Target, NADH dehydrogenase [ubiquinone] 1 alpha subcomplex assembly factor 3 from Rhodobacterales (possibly one domain): MEINEVSFNGQPPVDSYGPGFFRVSNIIHKGALFLTLKGSIDWTGLDDLAAIIENKDDYDVVFIGMGKEISPLPKAISNRLEKAGVPFEVMNSPSACRTYNVLLSEERRVGLAVLPI

Starting binder, a nanobody numbered sequentially along its chain: EVQLVESGGGLVEAGGSLRLSCVASGLTLEILLMAWFRQVPGQEREFVSHIFMNGRFTYYADSVKGRFTISRDNAKNAMYLQMNELKPDDTAVYYCAAYVVDPDSRDLRSYYNFWGQGTQVTVSS

The site spans a helical stretch of the target, from Pro94 to Glu106, and neighbouring strands. The binder's CDR1 and CDR3 meet target Arg98 and Val102, with CDR3 also running along Val14 to Tyr17. CDR2 reaches target Phe63, Glu89 and Leu103. All structures and outcomes here are a model's computed view, not laboratory findings.

The first round makes the binder replacement p.Leu32Trp, and predicted affinity is much lower. Leu32, in CDR1, rests against target Arg98, whereas the variant cannot be placed reliably. The indole may be too bulky beside the helix.

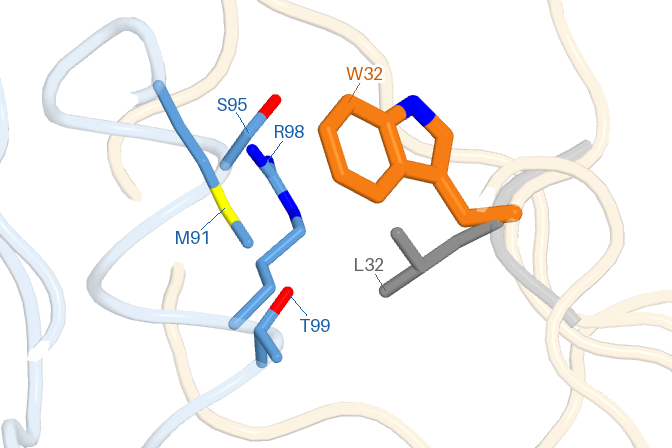
The p.Leu32Trp variant overlaid on the earlier pose near Ser95, Arg98 and Thr99, with the old side chain gray, the new one orange and target residues blue. Throughout, dashed lines are the polar contacts of just the one model drawn; the text follows the consensus of the predictions, so the two can differ.

In CDR3, p.Arg109Pro is predicted to impair binding severely. Arg109 lies against target Asp15, and with proline no dependable pose emerges. Losing a positive charge near the aspartate could be responsible, as could proline's restriction of the backbone.

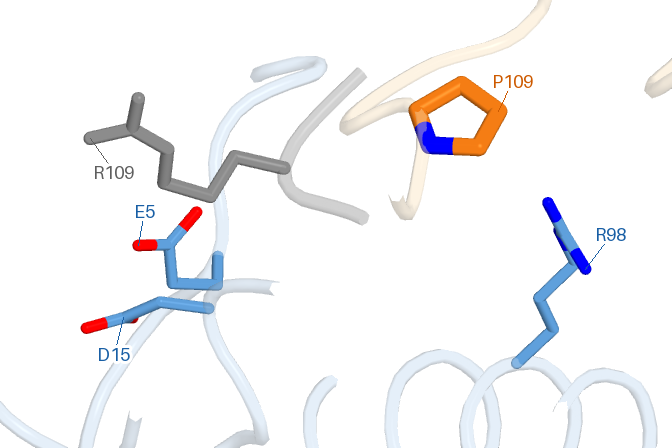
The p.Arg109Pro variant overlaid on the earlier pose near target Glu5, Asp15 and Arg98.

With p.Ser105Gly, computed binding goes down. The backbone of binder Ser105 hydrogen-bonds to target Arg98, but the variant's position is uncertain. Glycine retains the necessary backbone atoms, so added loop flexibility is a plausible cause.

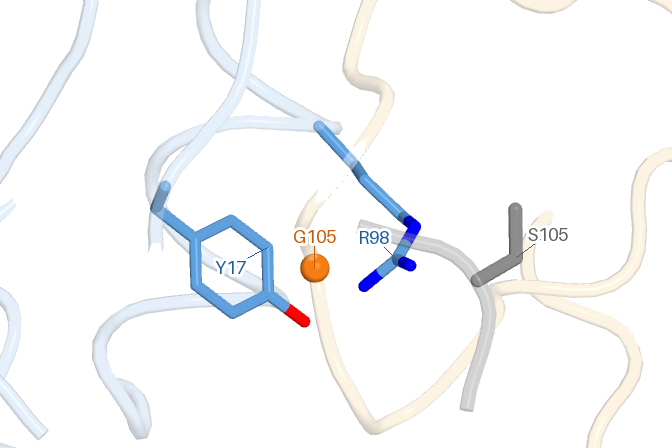
The p.Ser105Gly variant overlaid on the earlier pose near target Tyr17 and Arg98.

The modelled interaction gets weaker with p.Phe52Tyr in CDR2. Phe52 sits on target Thr99, Val102 and Leu103, and the tyrosine variant finds no convincing placement. This largely nonpolar patch may offer neither room nor a partner for the hydroxyl.

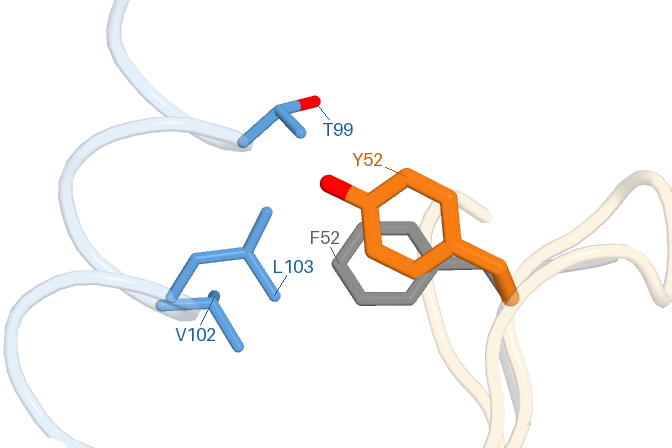
The p.Phe52Tyr variant overlaid on the earlier pose near target Thr99, Val102 and Leu103.

Next comes p.Leu108Thr, for which predicted binding is greatly reduced. Leu108, in CDR3, nestles among target Val14 to Tyr17 and Arg98, pairing backbones with Asp15. The variant has no trustworthy pose, suggesting that the starting design relies on this hydrophobic contact.

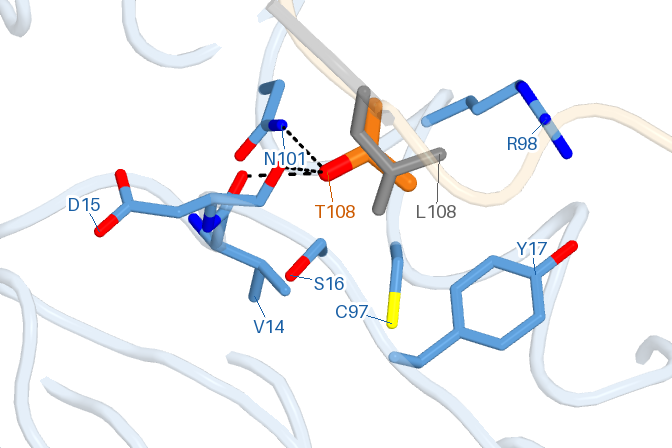
The p.Leu108Thr replacement beside target Val14 to Tyr17, Arg98 and Asn101.

With p.Phe52Leu, predicted affinity is higher. Leucine contacts target Glu89 instead of the helical patch, and the backbones of binder Arg56 and Phe57 gain hydrogen bonds to that glutamate. Binder Tyr99 loses its hydrogen bond to target Arg98, Leu108 its pairing with Asp15, and Tyr111 its contact with Val102. The smaller side chain may let CDR2 settle against the strand. This variant becomes the running best.

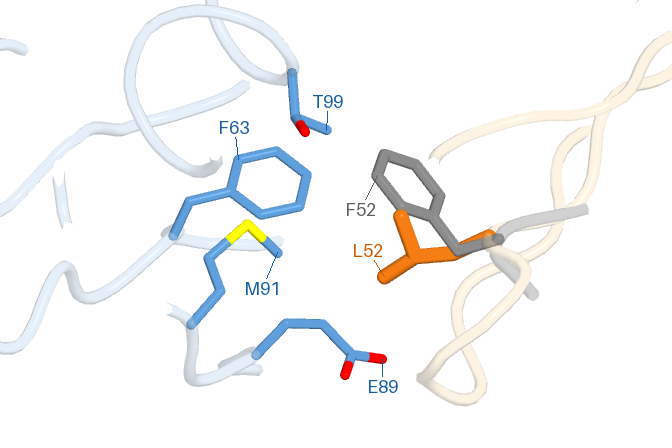
The p.Phe52Leu replacement near target Phe63, Glu89, Met91 and Thr99, with the old binder overlaid on the new pose.

Added to that design, p.Tyr112Gln makes the modelled interaction much stronger. Tyr112, in CDR3, only grazes target Glu106, and glutamine has no lasting target contact, so local contacts do not explain the gain. Elsewhere, binder Leu32 trades target Ser95 for Arg98, Leu52 reaches Phe63, and His50 hydrogen-bonds to Arg108, while Tyr99 leaves Arg98. An indirect effect on loop shape is possible. The running best now carries Leu52 and Gln112.

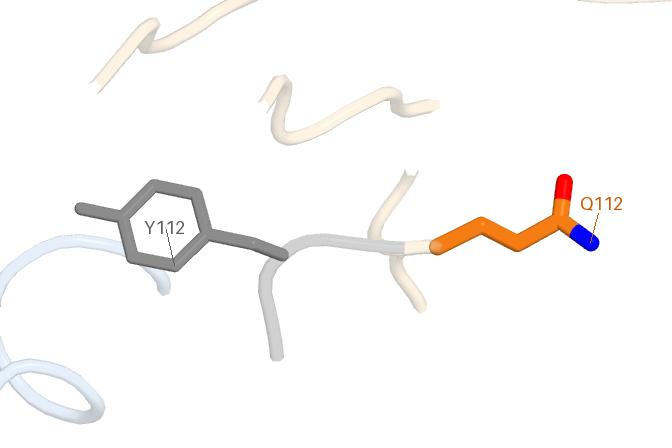
The p.Tyr112Gln replacement, with the old binder overlaid on the new pose and no target residue near enough to draw.

On this background, p.Leu108Val leaves predicted binding essentially unchanged. In the running best, Leu108 again pairs with target Asp15, and also touches Cys97 and hydrogen-bonds through its backbone to Asn101. The shorter valine gives up Asp15 and Ser16 but holds Val14, Tyr17, Cys97, Arg98 and Asn101, which apparently suffices. Leucine stays.

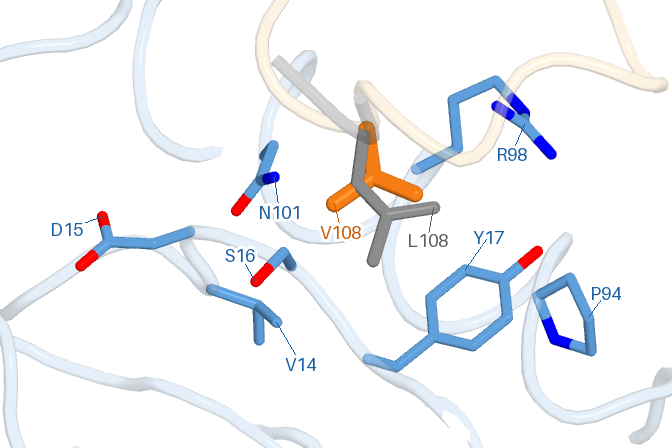
The p.Leu108Val replacement amid target Val14 to Tyr17, Arg98 and Asn101.

Computed binding holds steady with p.Tyr111Phe. Binder Tyr111 leans on target Val102 and hydrogen-bonds to target Ser105, and phenylalanine touches both without that bond. The hydroxyl seems dispensable, though the running best keeps it.

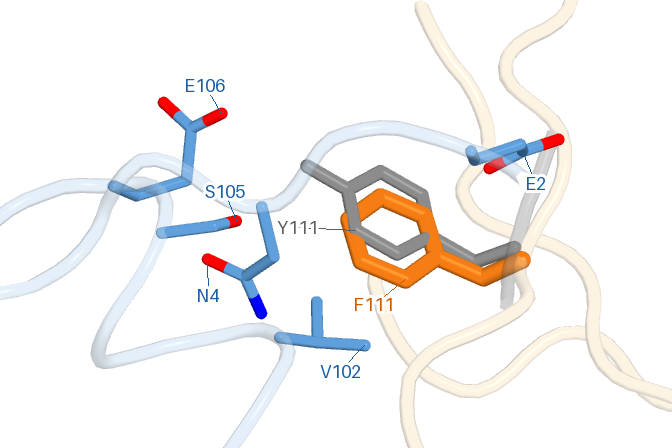
The p.Tyr111Phe replacement near target Val102, Ser105 and Glu106.

The next round applies p.Leu108Thr to the running best, and predicted affinity is about the same. Threonine keeps leucine's contacts with target Tyr17, Cys97 and Arg98, and adds hydrogen bonds to Asn101 and the backbones of Val14 and Asp15. These may offset the lost hydrophobic surface. Since the same replacement is so costly in the starting design, tolerance appears to depend on the changes at binder positions 52 and 112. Threonine is not adopted.

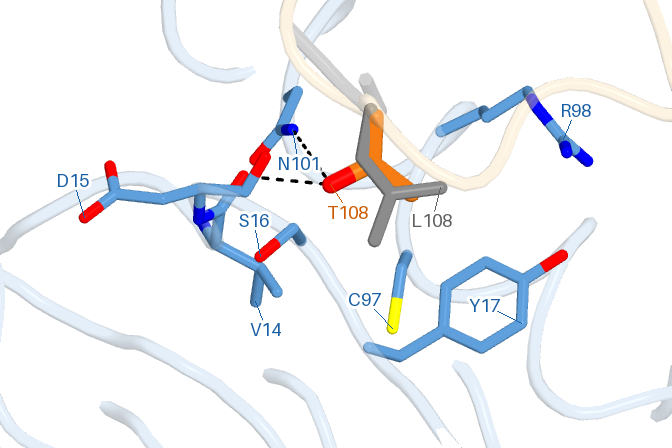
The p.Leu108Thr replacement amid target Val14 to Tyr17, Cys97, Arg98 and Asn101.

With p.Asp107Asn, the modelled interaction is neither stronger nor weaker. Binder Asp107 just brushes target Asp15, while asparagine hydrogen-bonds to Glu5. A neutral amide should suit these acidic neighbours, yet no benefit shows, and it is set aside.

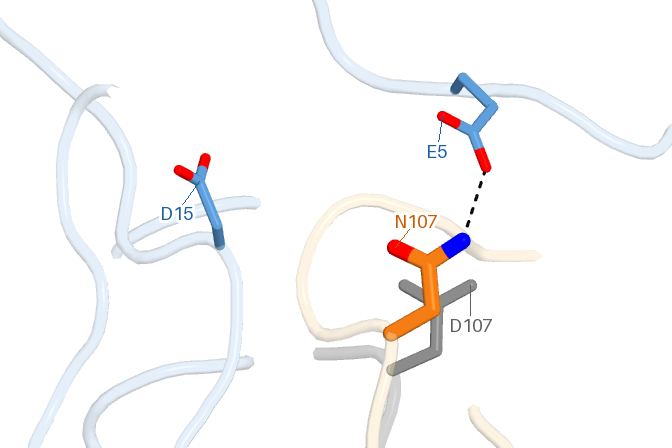
The p.Asp107Asn replacement near target Glu5 and Asp15.

Predicted binding is unchanged by p.Pro103Thr, which is also left out. Both residues at this CDR3 position hydrogen-bond to target Arg98 through the backbone, so the side chain probably matters little.

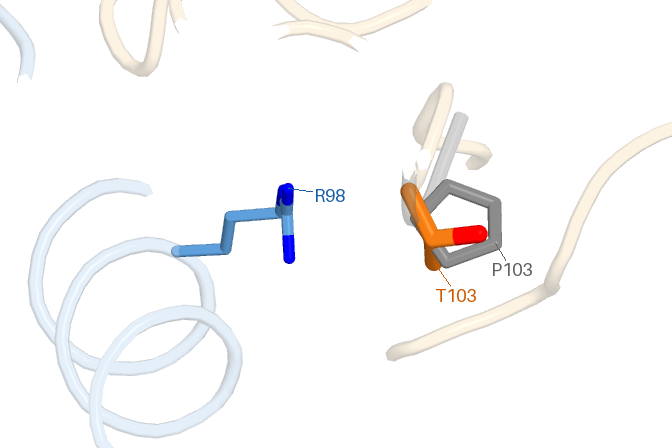
The p.Pro103Thr replacement beside target Arg98.

For p.Val101Thr, computed binding stays level. Threonine has nearly the shape of binder Val101 and rests on target Arg98 as valine does, with no new hydrogen bond. The running best retains valine.

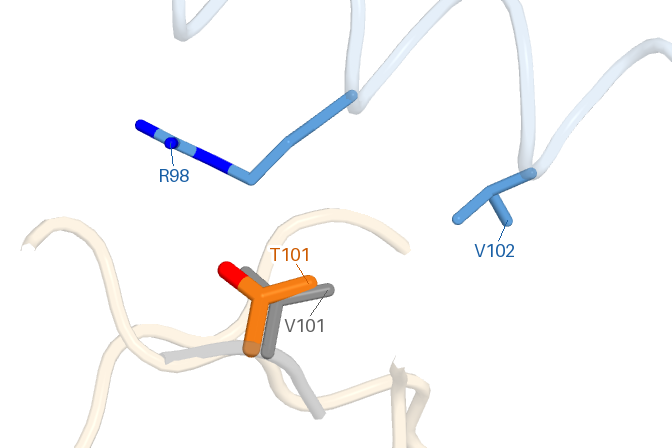
The p.Val101Thr replacement near target Arg98 and Val102.

The replacement p.Arg106Asn has no clear effect on predicted affinity and is not kept. Binder Arg106 lies against target Tyr17, and asparagine preserves that contact while hydrogen-bonding to the tyrosine's backbone. The positive charge appears unnecessary.

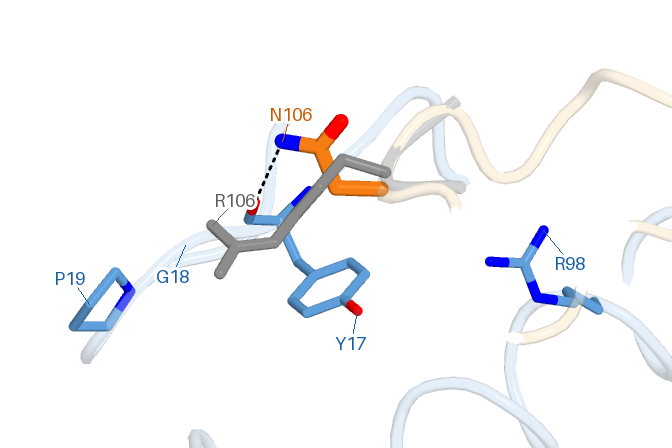
The p.Arg106Asn replacement near target Tyr17, Gly18 and Pro19.

In CDR2, p.Arg56His leaves the modelled interaction much as it is. The starting design has a salt bridge from Arg56 to target Glu89, but the running best makes this contact through the binder backbone, which histidine also supplies. Arginine remains.

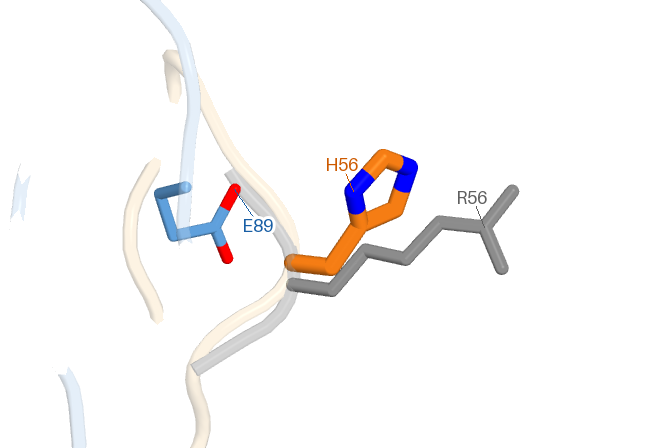
The p.Arg56His replacement beside target Glu89.

With p.Arg106Pro, predicted binding is effectively unchanged. Proline loses arginine's contact with target Tyr17 and only skims Asp15 and Ser16, suggesting that this side chain contributes little. It is not carried forward.

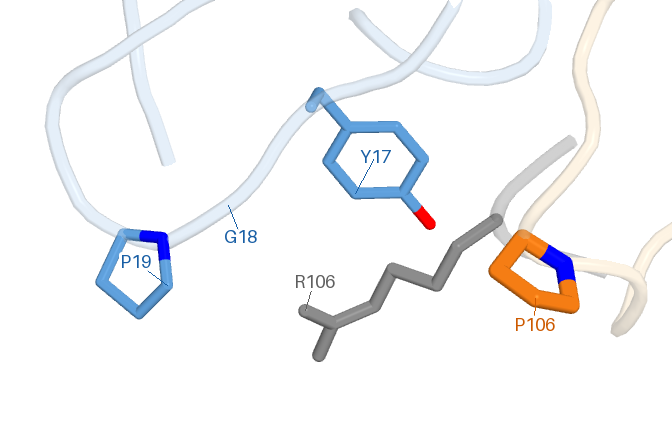
The p.Arg106Pro replacement near target Tyr17, Gly18 and Pro19.

Computed binding barely moves with p.Leu108Phe. The ring keeps leucine's contacts and extends to target Pro94. The pocket seems to have spare room, but filling it brings no evident reward, so leucine stays.

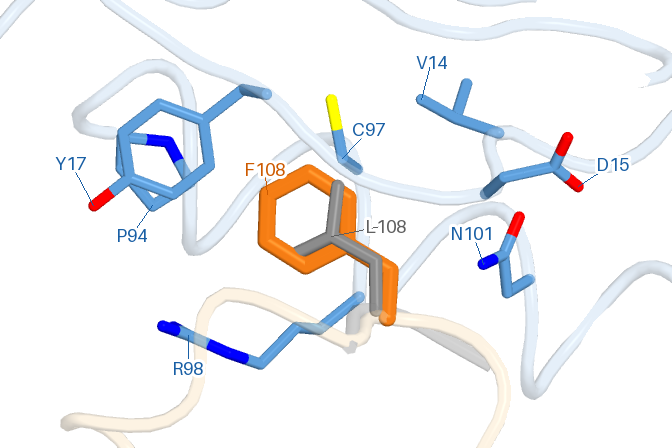
The p.Leu108Phe replacement amid target Val14, Tyr17, Pro94, Cys97 and Arg98.

In CDR2, p.Phe57Tyr is predicted to improve binding. Tyrosine keeps phenylalanine's contacts with target Val61 and Leu103 and its backbone hydrogen bond to Glu89, but leaves Asp60. Binder His50 comes to rest on target Glu106, while Leu52 parts from Phe63. The hydroxyl shows no hydrogen bond to the target, so the gain may reflect a small repositioning of the loop. Tyr57 joins the running best.

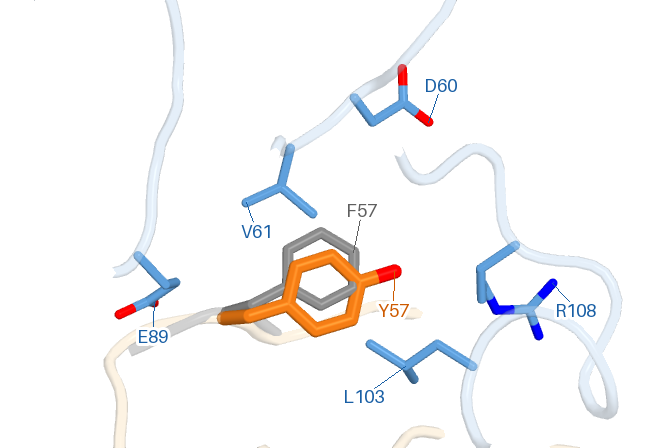
The p.Phe57Tyr replacement near target Asp60, Val61, Glu89, Leu103 and Arg108.

The best design overall combines p.Phe52Leu, p.Tyr112Gln and p.Phe57Tyr. Its interface is modelled with confidence, and its predicted affinity is much higher than that of the starting design.

Final binder: EVQLVESGGGLVEAGGSLRLSCVASGLTLEILLMAWFRQVPGQEREFVSHILMNGRYTYYADSVKGRFTISRDNAKNAMYLQMNELKPDDTAVYYCAAYVVDPDSRDLRSYQNFWGQGTQVTVSS

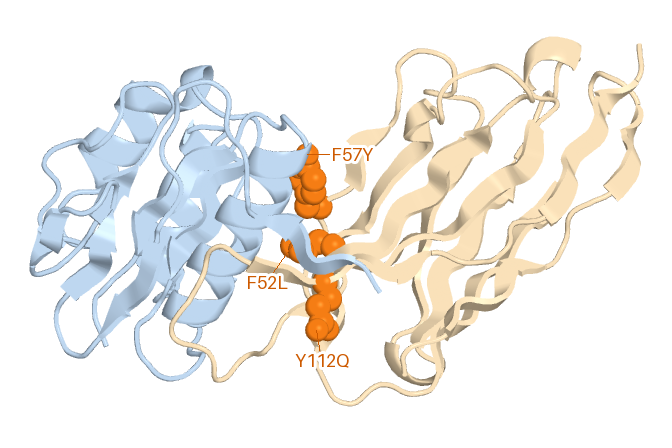
The whole final complex, with the target pale blue, the binder pale orange and side chains that differ from the start as orange spheres.

The predictions favor a binder that surrounds target Arg98, with modest side chains at binder positions 32 and 101 and backbone hydrogen bonds from 102, 103 and 105. In CDR2 they favor leucine at 52 and tyrosine at 57, covering target Val61, Thr99 and Leu103 while the loop's backbone engages Glu89. Binder Arg109 supplies a salt bridge to target Asp15, and either tyrosine or phenylalanine at 111 covers Val102. Glutamine is preferred to tyrosine at 112, although it makes no steady contact.

Binder position 108 fills the pocket between target Val14 to Tyr17 and the helix. Leucine serves throughout, while valine, threonine and phenylalanine are tolerated with Leu52 and Gln112 in place. In that setting, the replacements tried at 56, 101, 103, 106 and 107 make little difference, even when they add hydrogen bonds. The predictions argue against tryptophan at 32, tyrosine at 52, glycine at 105 and proline at 109, though each is tested only in the starting design.